# Side-chain substitutions in a minibinder for the Src42A SH2 domain

The starting design was an 80-residue helical minibinder, modelled against the SH2 domain of the *Drosophila melanogaster* tyrosine-protein kinase Src42A. Its structure and those of its variants, like every effect on binding reported here, came from computation rather than experiment.

Target sequence: WYFRKIKRIEAEKKLLLPENEHGAFLIRDSESRHNDYSLSVRDGDTVKHYRIRQLDEGGFFIARRTTFRTLQELVEHYSKDSDGLCVNLCKPC

Starting design: QSRRERLYEKLEKAYKRYKKIAKEKGEKAGYKFYKRKMKEIFKKNPEFSGDYANAASIMADYERTGNLVIFENAHESLYA

This is the structural model for those sequences.
């Protein structure tokens, strides 16, 4: 699910392809912030984007109340519970 | 300081004011202030219209569901 340097627009095009469905997702490098990532997720016929921040000590979060040691743990959490995302993570792109 | 950093500082300031208004006058009043302020800020900074479109899309889901965590994530997602 990690696509590195694809842009937000490219992520949207990929996730909206017919072979993908609601909850399809990917993680990419942030266009705007060094050392941050972006989560792109399909919500029906649109795509939502969330910032994944990295702590200086190495943790990751979308919302400060819940931090994860790895991006994999973050993906697993939001696959089980949307927990403030507009949609659960389902199938990796 | 980059233009994007100056934009985000204005948005963070607006979010802090939203928190004060929400505490004093209720969440609906605070949200109304923030939504108006965000529109004003992005109107003056049209090169970031993609950031605005994404945040506005998430905020619409907050408006539909009433789930405050969705709105908090919309603010944090201004740089996604």

The binder's third helix lay against the target strand bearing Lys48, His49 and Tyr50, and also reached Arg8 on a target helix. Its fourth helix met the target's Tyr50 and Arg53 and the loops around Arg65 and Gly84. The binder's tail touched target Arg51 and Ser32, while its first helix rested on the target's Ser32–Arg33 loop. Each variant was made from, and compared with, the working design, meaning the best obtained up to that point.

## 1. I58V

I58V, in the binder's third helix, was predicted to impair binding. Isoleucine had rested against target Lys48, Tyr50 and Cys86, whereas valine no longer reached Tyr50. The missing carbon probably left this nonpolar patch underfilled.

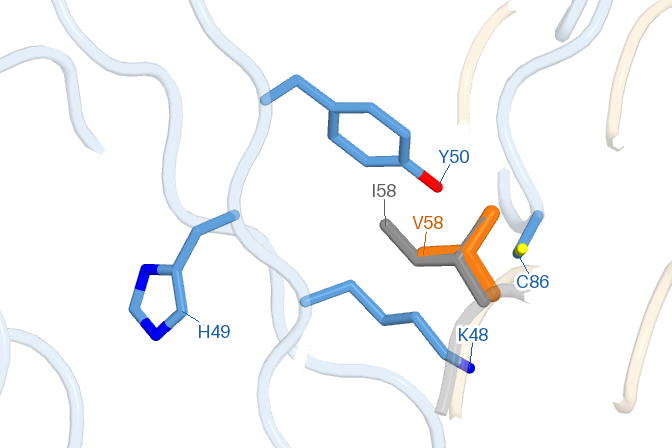
I58V, with the old side chain in gray, the new one in orange, and target Lys48, His49, Tyr50 and Cys86 in blue. The close-ups each come from a single predicted structure, whose polar contacts are dashed; the text goes by what most predictions agree on, which may be fewer bonds.

## 2. D61E

Predicted binding was essentially unchanged by D61E. On the third helix, glutamate kept the contact with target Cys86 and lost the salt bridge to target Lys48, but also escaped the like charge of target Asp43. Binder Glu72 gained a salt bridge to target Arg65, so gains and losses may have cancelled.

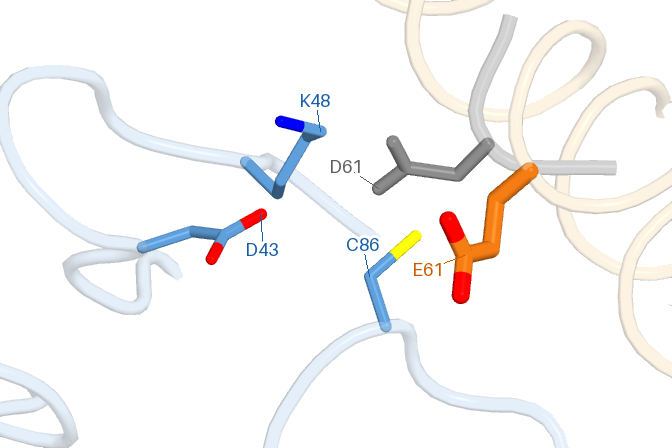
D61E beside target Asp43, Lys48 and Cys86.

## 3. N54E

The third-helix substitution N54E was predicted to impair binding. Asparagine had lain against target His49 and hydrogen-bonded to its backbone. The variant could not be placed reliably, but glutamate lacks the amide hydrogen-bond donor, a plausible handicap beside a strand backbone.

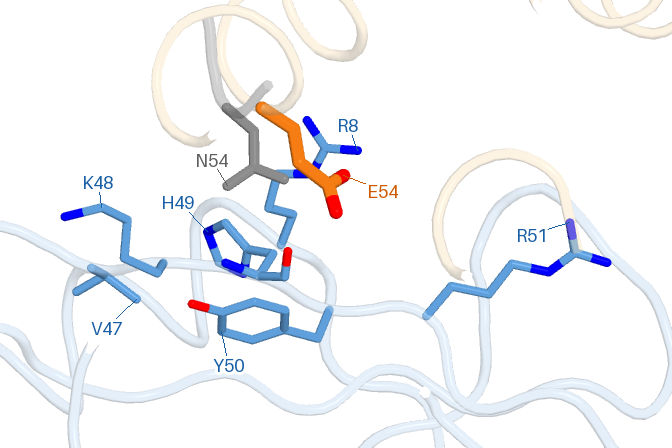
N54E laid onto the earlier design's pose, near target Arg8, Lys48 and His49.

## 4. I58W

I58W was predicted to impair binding severely. No dependable binding geometry emerged, perhaps because the indole was too large for the space isoleucine had occupied among target Lys48, Tyr50 and Cys86.

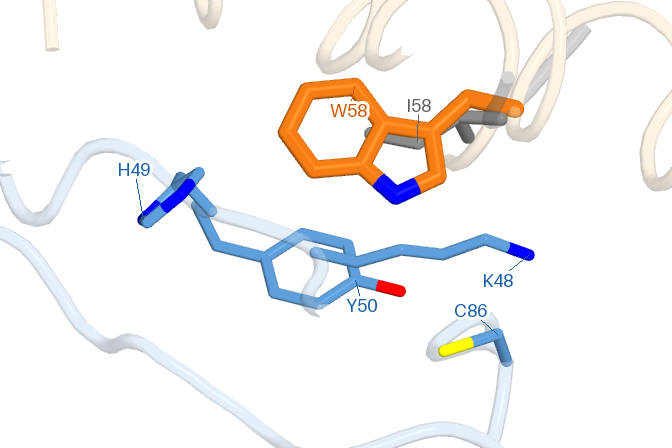
I58W with target Lys48, His49, Tyr50 and Cys86.

## 5. G50D/I58F/N73Y/E76D

Together, G50D/I58F/N73Y/E76D made little difference to predicted binding. Binder Asp50 retained the backbone hydrogen bond to target Arg8, and binder Phe58 exchanged target Cys86 for His49. On the fourth helix, Tyr73 spread onto target Ile62, Ala63 and Leu85, hydrogen-bonding to the backbone of Asp83 instead of Gly84, while binder Asp76 added a salt bridge to target Arg51. Losses at target Cys86 and Gly84, by binder Asp61 and Ile70 respectively, may have offset these additions.

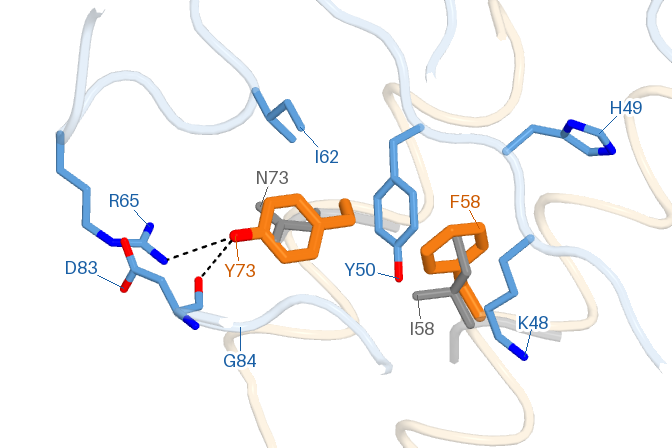
N73Y and I58F among target Lys48, Tyr50, Ile62, Asp83 and Gly84.

## 6. V69Q

V69Q left predicted binding much as it was. This fourth-helix position stayed against target Gly84 and replaced packing against target Arg65 with a hydrogen bond, apparently an even exchange.

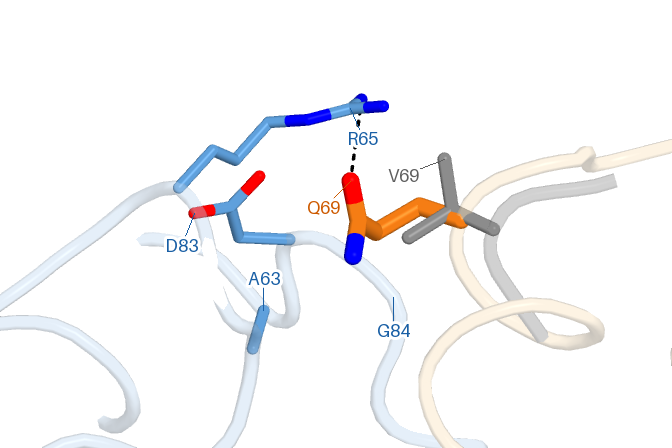
V69Q near target Arg65 and Gly84.

## 7. N54Y/I58P/V69L/S77T

A severe impairment of binding was predicted for N54Y/I58P/V69L/S77T. The binder's placement was too uncertain to assign contacts. Proline could have distorted the third helix, and tyrosine removed the amide that had engaged target His49, but neither effect was separable from the fourth-helix substitutions.

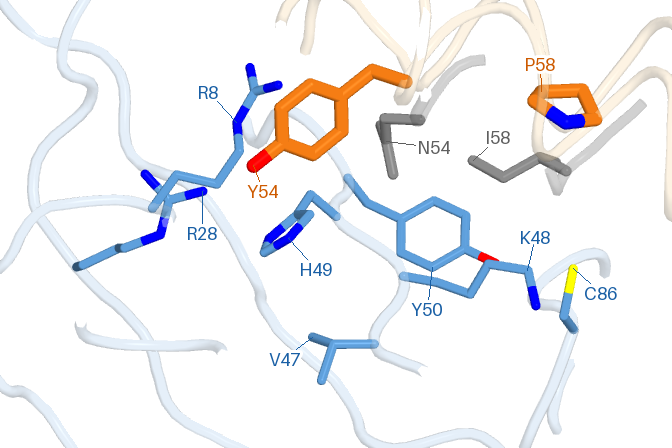
N54Y and I58P laid onto the earlier design's pose, near target Arg8, His49, Tyr50 and Cys86.

## 8. D51Y

D51Y was predicted to improve binding greatly, and this variant became the working design. On the third helix, aspartate had formed a salt bridge with target Arg8; tyrosine lay against that residue instead. An aromatic ring can pair well with arginine's flat, charged group and is cheaper to desolvate than a carboxylate, which may explain the gain. Elsewhere, binder Tyr8 gained packing against target Ser32, and binder Glu76 gained packing and a salt bridge with target Arg51. Binder Asp61 lost its bridge to target Lys48.

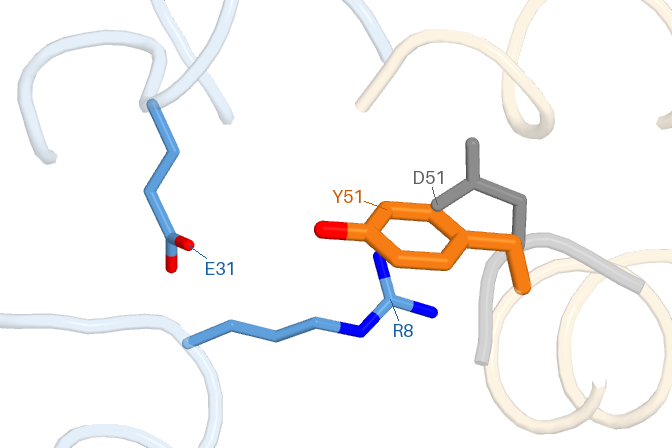
D51Y beside target Arg8 and Glu31.

## 9. Y79F

In the binder's tail, Y79F was predicted to impair binding sharply. Tyrosine had leaned on target Arg51 and hydrogen-bonded to target Ser32 through its own backbone. The variant had no trustworthy placement, and the earlier contacts did not explain why losing the hydroxyl cost so much.

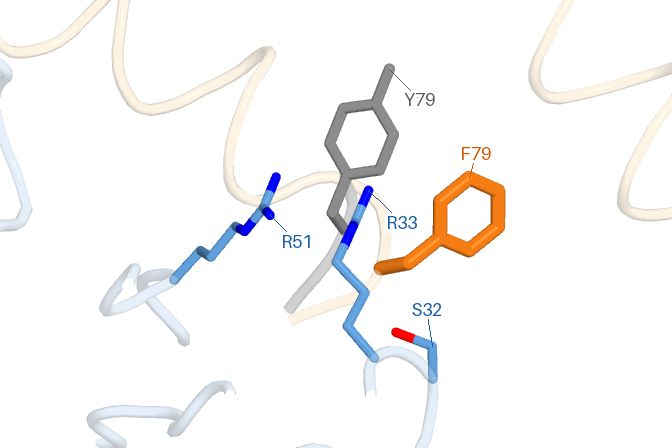
Y79F with target Ser32, Arg33 and Arg51.

## 10. E76N

No appreciable change in binding was predicted for E76N. Asparagine still touched target Arg51 but gave up the salt bridges to target Arg51 and Arg53. These fourth-helix charge pairs seemed to contribute little on balance, as is common where water competes for them.

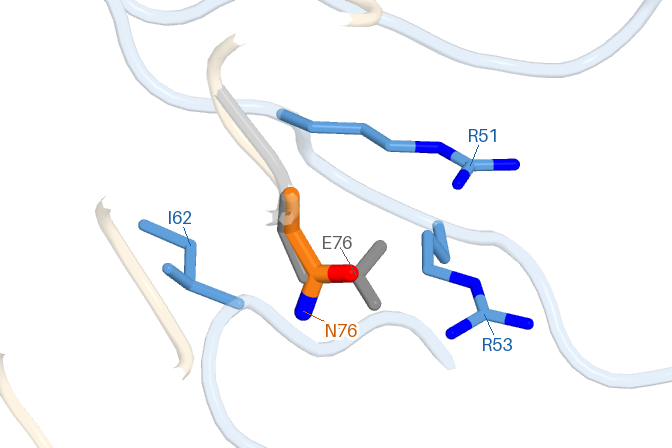
E76N near target Arg51, Arg53 and Ile62.

## 11. G50Y/N54Y/I58W/Y79D

The combination G50Y/N54Y/I58W/Y79D was predicted to impair binding heavily. It altered the tail and put bulky rings on the helix facing target Arg8, His49 and Tyr50, and no reliable complex resulted. Crowding was a plausible cause, and I58W had already been damaging alone.

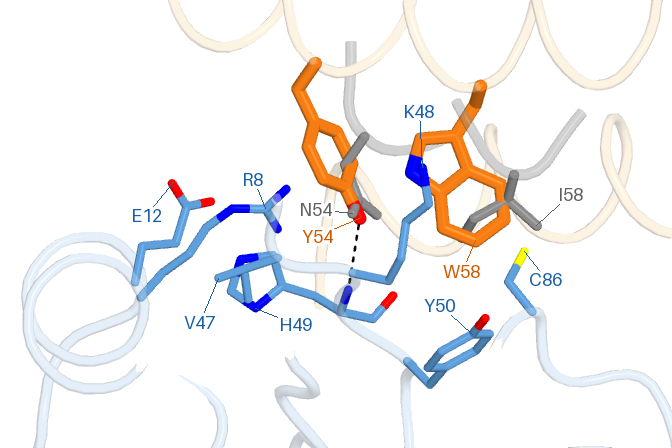
I58W and N54Y with target Arg8, Lys48, His49, Tyr50 and Cys86.

## 12. R4L/Y8W/I58V/N73Y

R4L/Y8W/I58V/N73Y was expected to impair binding greatly. On the first helix, Leu4 and Trp8 touched target Ser32, but tryptophan lost tyrosine's hydrogen bond to it and the contact with target Arg33. Binder Val58 and Asp61 no longer reached target Cys86, although Asp61 regained its bridge to target Lys48. Binder Tyr73 made broad contacts, including hydrogen bonds to target Tyr78 and the Asp83 backbone, which apparently did not compensate.

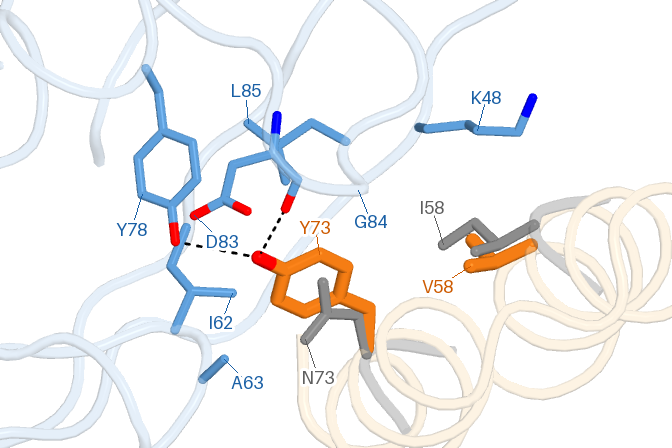
N73Y and I58V among target Lys48, Ile62, Tyr78, Asp83 and Leu85.

## 13. R4E/D61E/N73I/Y79L

With R4E/D61E/N73I/Y79L, predicted binding held roughly steady. The first helix lost its hold on target Ser32, while binder Glu61 stayed on target Cys86. Binder Ile73 traded the hydrogen bond to target Gly84 for nonpolar contact with target Ile62 and Ala63. Binder Leu79 kept the backbone bond to Ser32 but left target Arg51, whose backbone now bonded to binder Ser77. These exchanges appeared to balance.

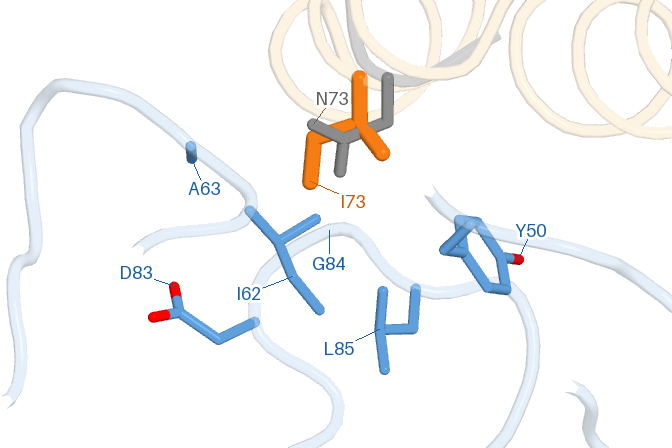
N73I against target Tyr50, Ile62, Ala63 and Gly84.

## 14. S57W

Impaired binding was predicted for S57W. On the third helix, serine had only grazed target Lys48, and tryptophan reached target Thr46 instead. The new contact did not account for the decline.

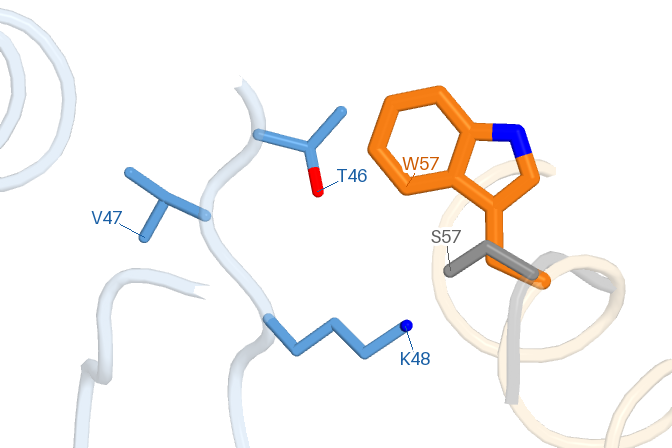
S57W beside target Thr46, Val47 and Lys48.

## 15. Y51R/N54D/D61E/Y79L

Y51R/N54D/D61E/Y79L was predicted to impair binding severely. The binder's new Arg51 paired with target Glu31 but brought positive charge close to target Arg8. Binder Asp54 abandoned target His49 for a salt bridge to Arg8, near the like charge of target Glu12. Binder Glu61 kept its contact, whereas binder Leu79 lost the bond to target Ser32. Repulsion and lost hydrogen bonds probably outweighed the salt bridges gained here and elsewhere.

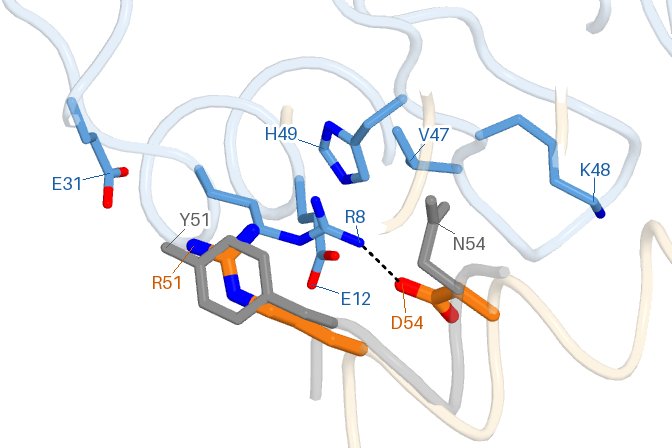
N54D and Y51R with target Arg8, Glu12, Glu31 and His49.

## 16. R4H/Y51L/I70M/E76R

The variant R4H/Y51L/I70M/E76R was predicted to impair binding. Binder Met70 remained against target Gly84, but binder His4 and Leu51 only brushed target Ser32 and Arg8, respectively. Binder Arg76 forfeited the salt bridges to target Arg51 and Arg53. Losing the ring beside Arg8 may have contributed, although that substitution was not tested alone.

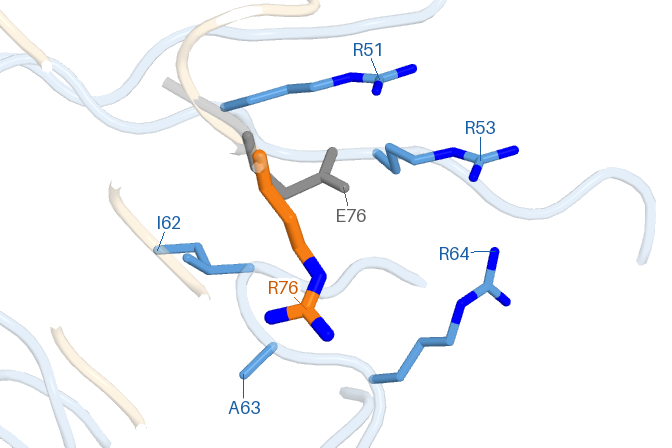
E76R near target Arg51, Arg53, Ile62 and Arg64.

## 17. N54Q

N54Q was predicted to impair binding greatly. Longer by one methylene, glutamine left the backbone of target His49, instead hydrogen-bonding to target Arg8 and touching target Lys48. Binder Asp61 also lost target Cys86, and binder Tyr79 lost its bond to target Ser32. With N54E, this suggested that the site depended on asparagine's short reach.

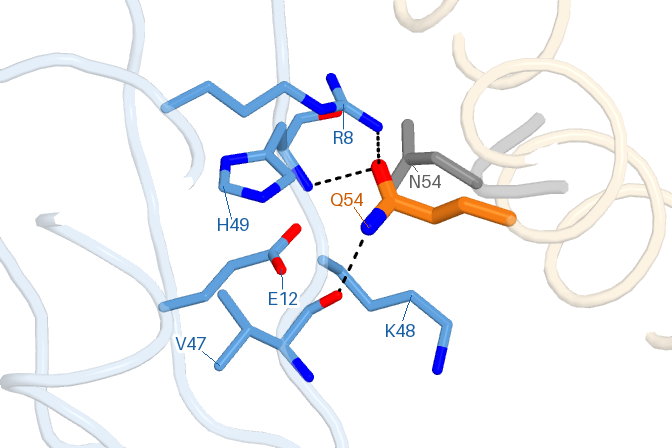
N54Q beside target Arg8, Lys48 and His49.

## 18. R4E/D61E/E76N/Y79F

R4E/D61E/E76N/Y79F was predicted to improve binding, and all four substitutions joined D51Y in the working design. Binder Glu4 and Asn76 made only glancing contacts, binder Glu61 stayed on target Cys86, and binder Phe79 kept the backbone bond to target Ser32. Binder Ser57 settled against target Lys48 and binder Glu72 bridged to target Arg65, while binder Tyr8 let go of Ser32.

The contacts did not clearly explain the gain. Tested singly, D61E and E76N had been neutral and Y79F strongly unfavorable, so their effects appeared to depend on the surrounding sequence.

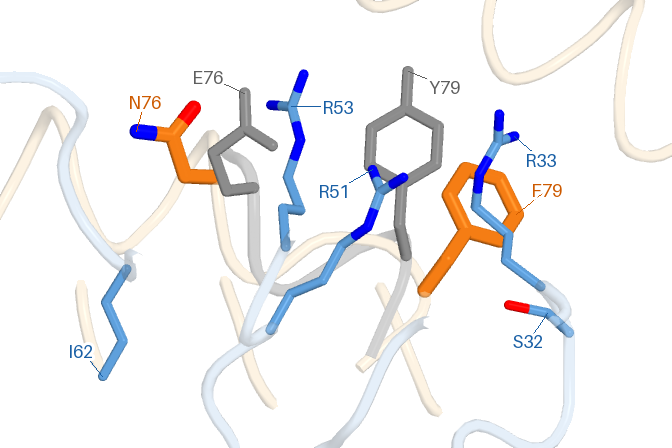
Y79F and E76N with target Ser32, Arg51, Arg53 and Ile62.

## 19. V69Q/E72D/S77Q/F79N

For V69Q/E72D/S77Q/F79N, binding was predicted to be severely impaired. With its fourth helix and tail altered, the binder could not be positioned with confidence. Shortening binder Glu72 might have broken its bridge to target Arg65, and position 79 lost its hydrophobic side chain, but the cause remained unresolved.

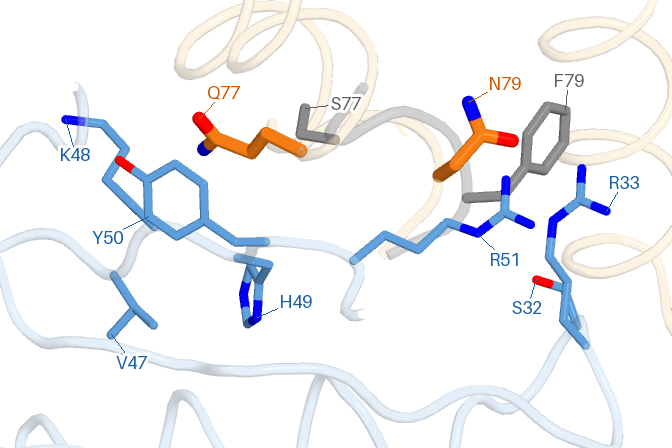
S77Q and F79N near target Ser32, His49, Tyr50 and Arg51.

## The final design and the target's preferences

The best design overall was variant 18, carrying R4E/D51Y/D61E/E76N/Y79F relative to the start. It was predicted to bind far better than the starting design.

Final design: QSREERLYEKLEKAYKRYKKIAKEKGEKAGYKFYKRKMKEIFKKNPEFSGYYANAASIMAEYERTGNLVIFENAHNSLFA

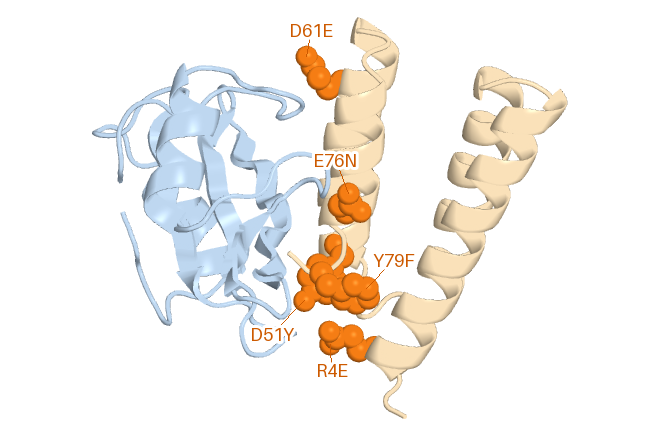
The final complex, with the target in pale blue, the binder in pale orange and side chains differing from the start as orange spheres.

The predictions favored an interface centered on the binder's third helix: an aromatic tyrosine at 51 against target Arg8, asparagine at 54 bonded to the backbone of target His49, and isoleucine at 58 among target Lys48, Tyr50 and Cys86. Every variant replacing binder Asn54 fared worse. At binder position 58, valine seemed too small and tryptophan too large, although phenylalanine was tolerated in one combination.

The binder's fourth helix appeared more permissive. Its Val69, Ile70 and Asn73 covered target Gly84, and its Glu72 paired with target Arg65, but glutamine was acceptable at 69, as were tyrosine or isoleucine at 73 in some combinations, and 76 needed no charge. In the tail, the favored arrangement was a backbone hydrogen bond from position 79 to target Ser32, with an aromatic or other hydrophobic side chain whose success depended on context.

The predictions argued against tryptophan at binder positions 57 and 58 and, less directly, against proline in the third helix or positive charge beside target Arg8. Overall, they favored closely fitted side chains at binder positions 51, 54 and 58 over added bulk or additional salt bridges.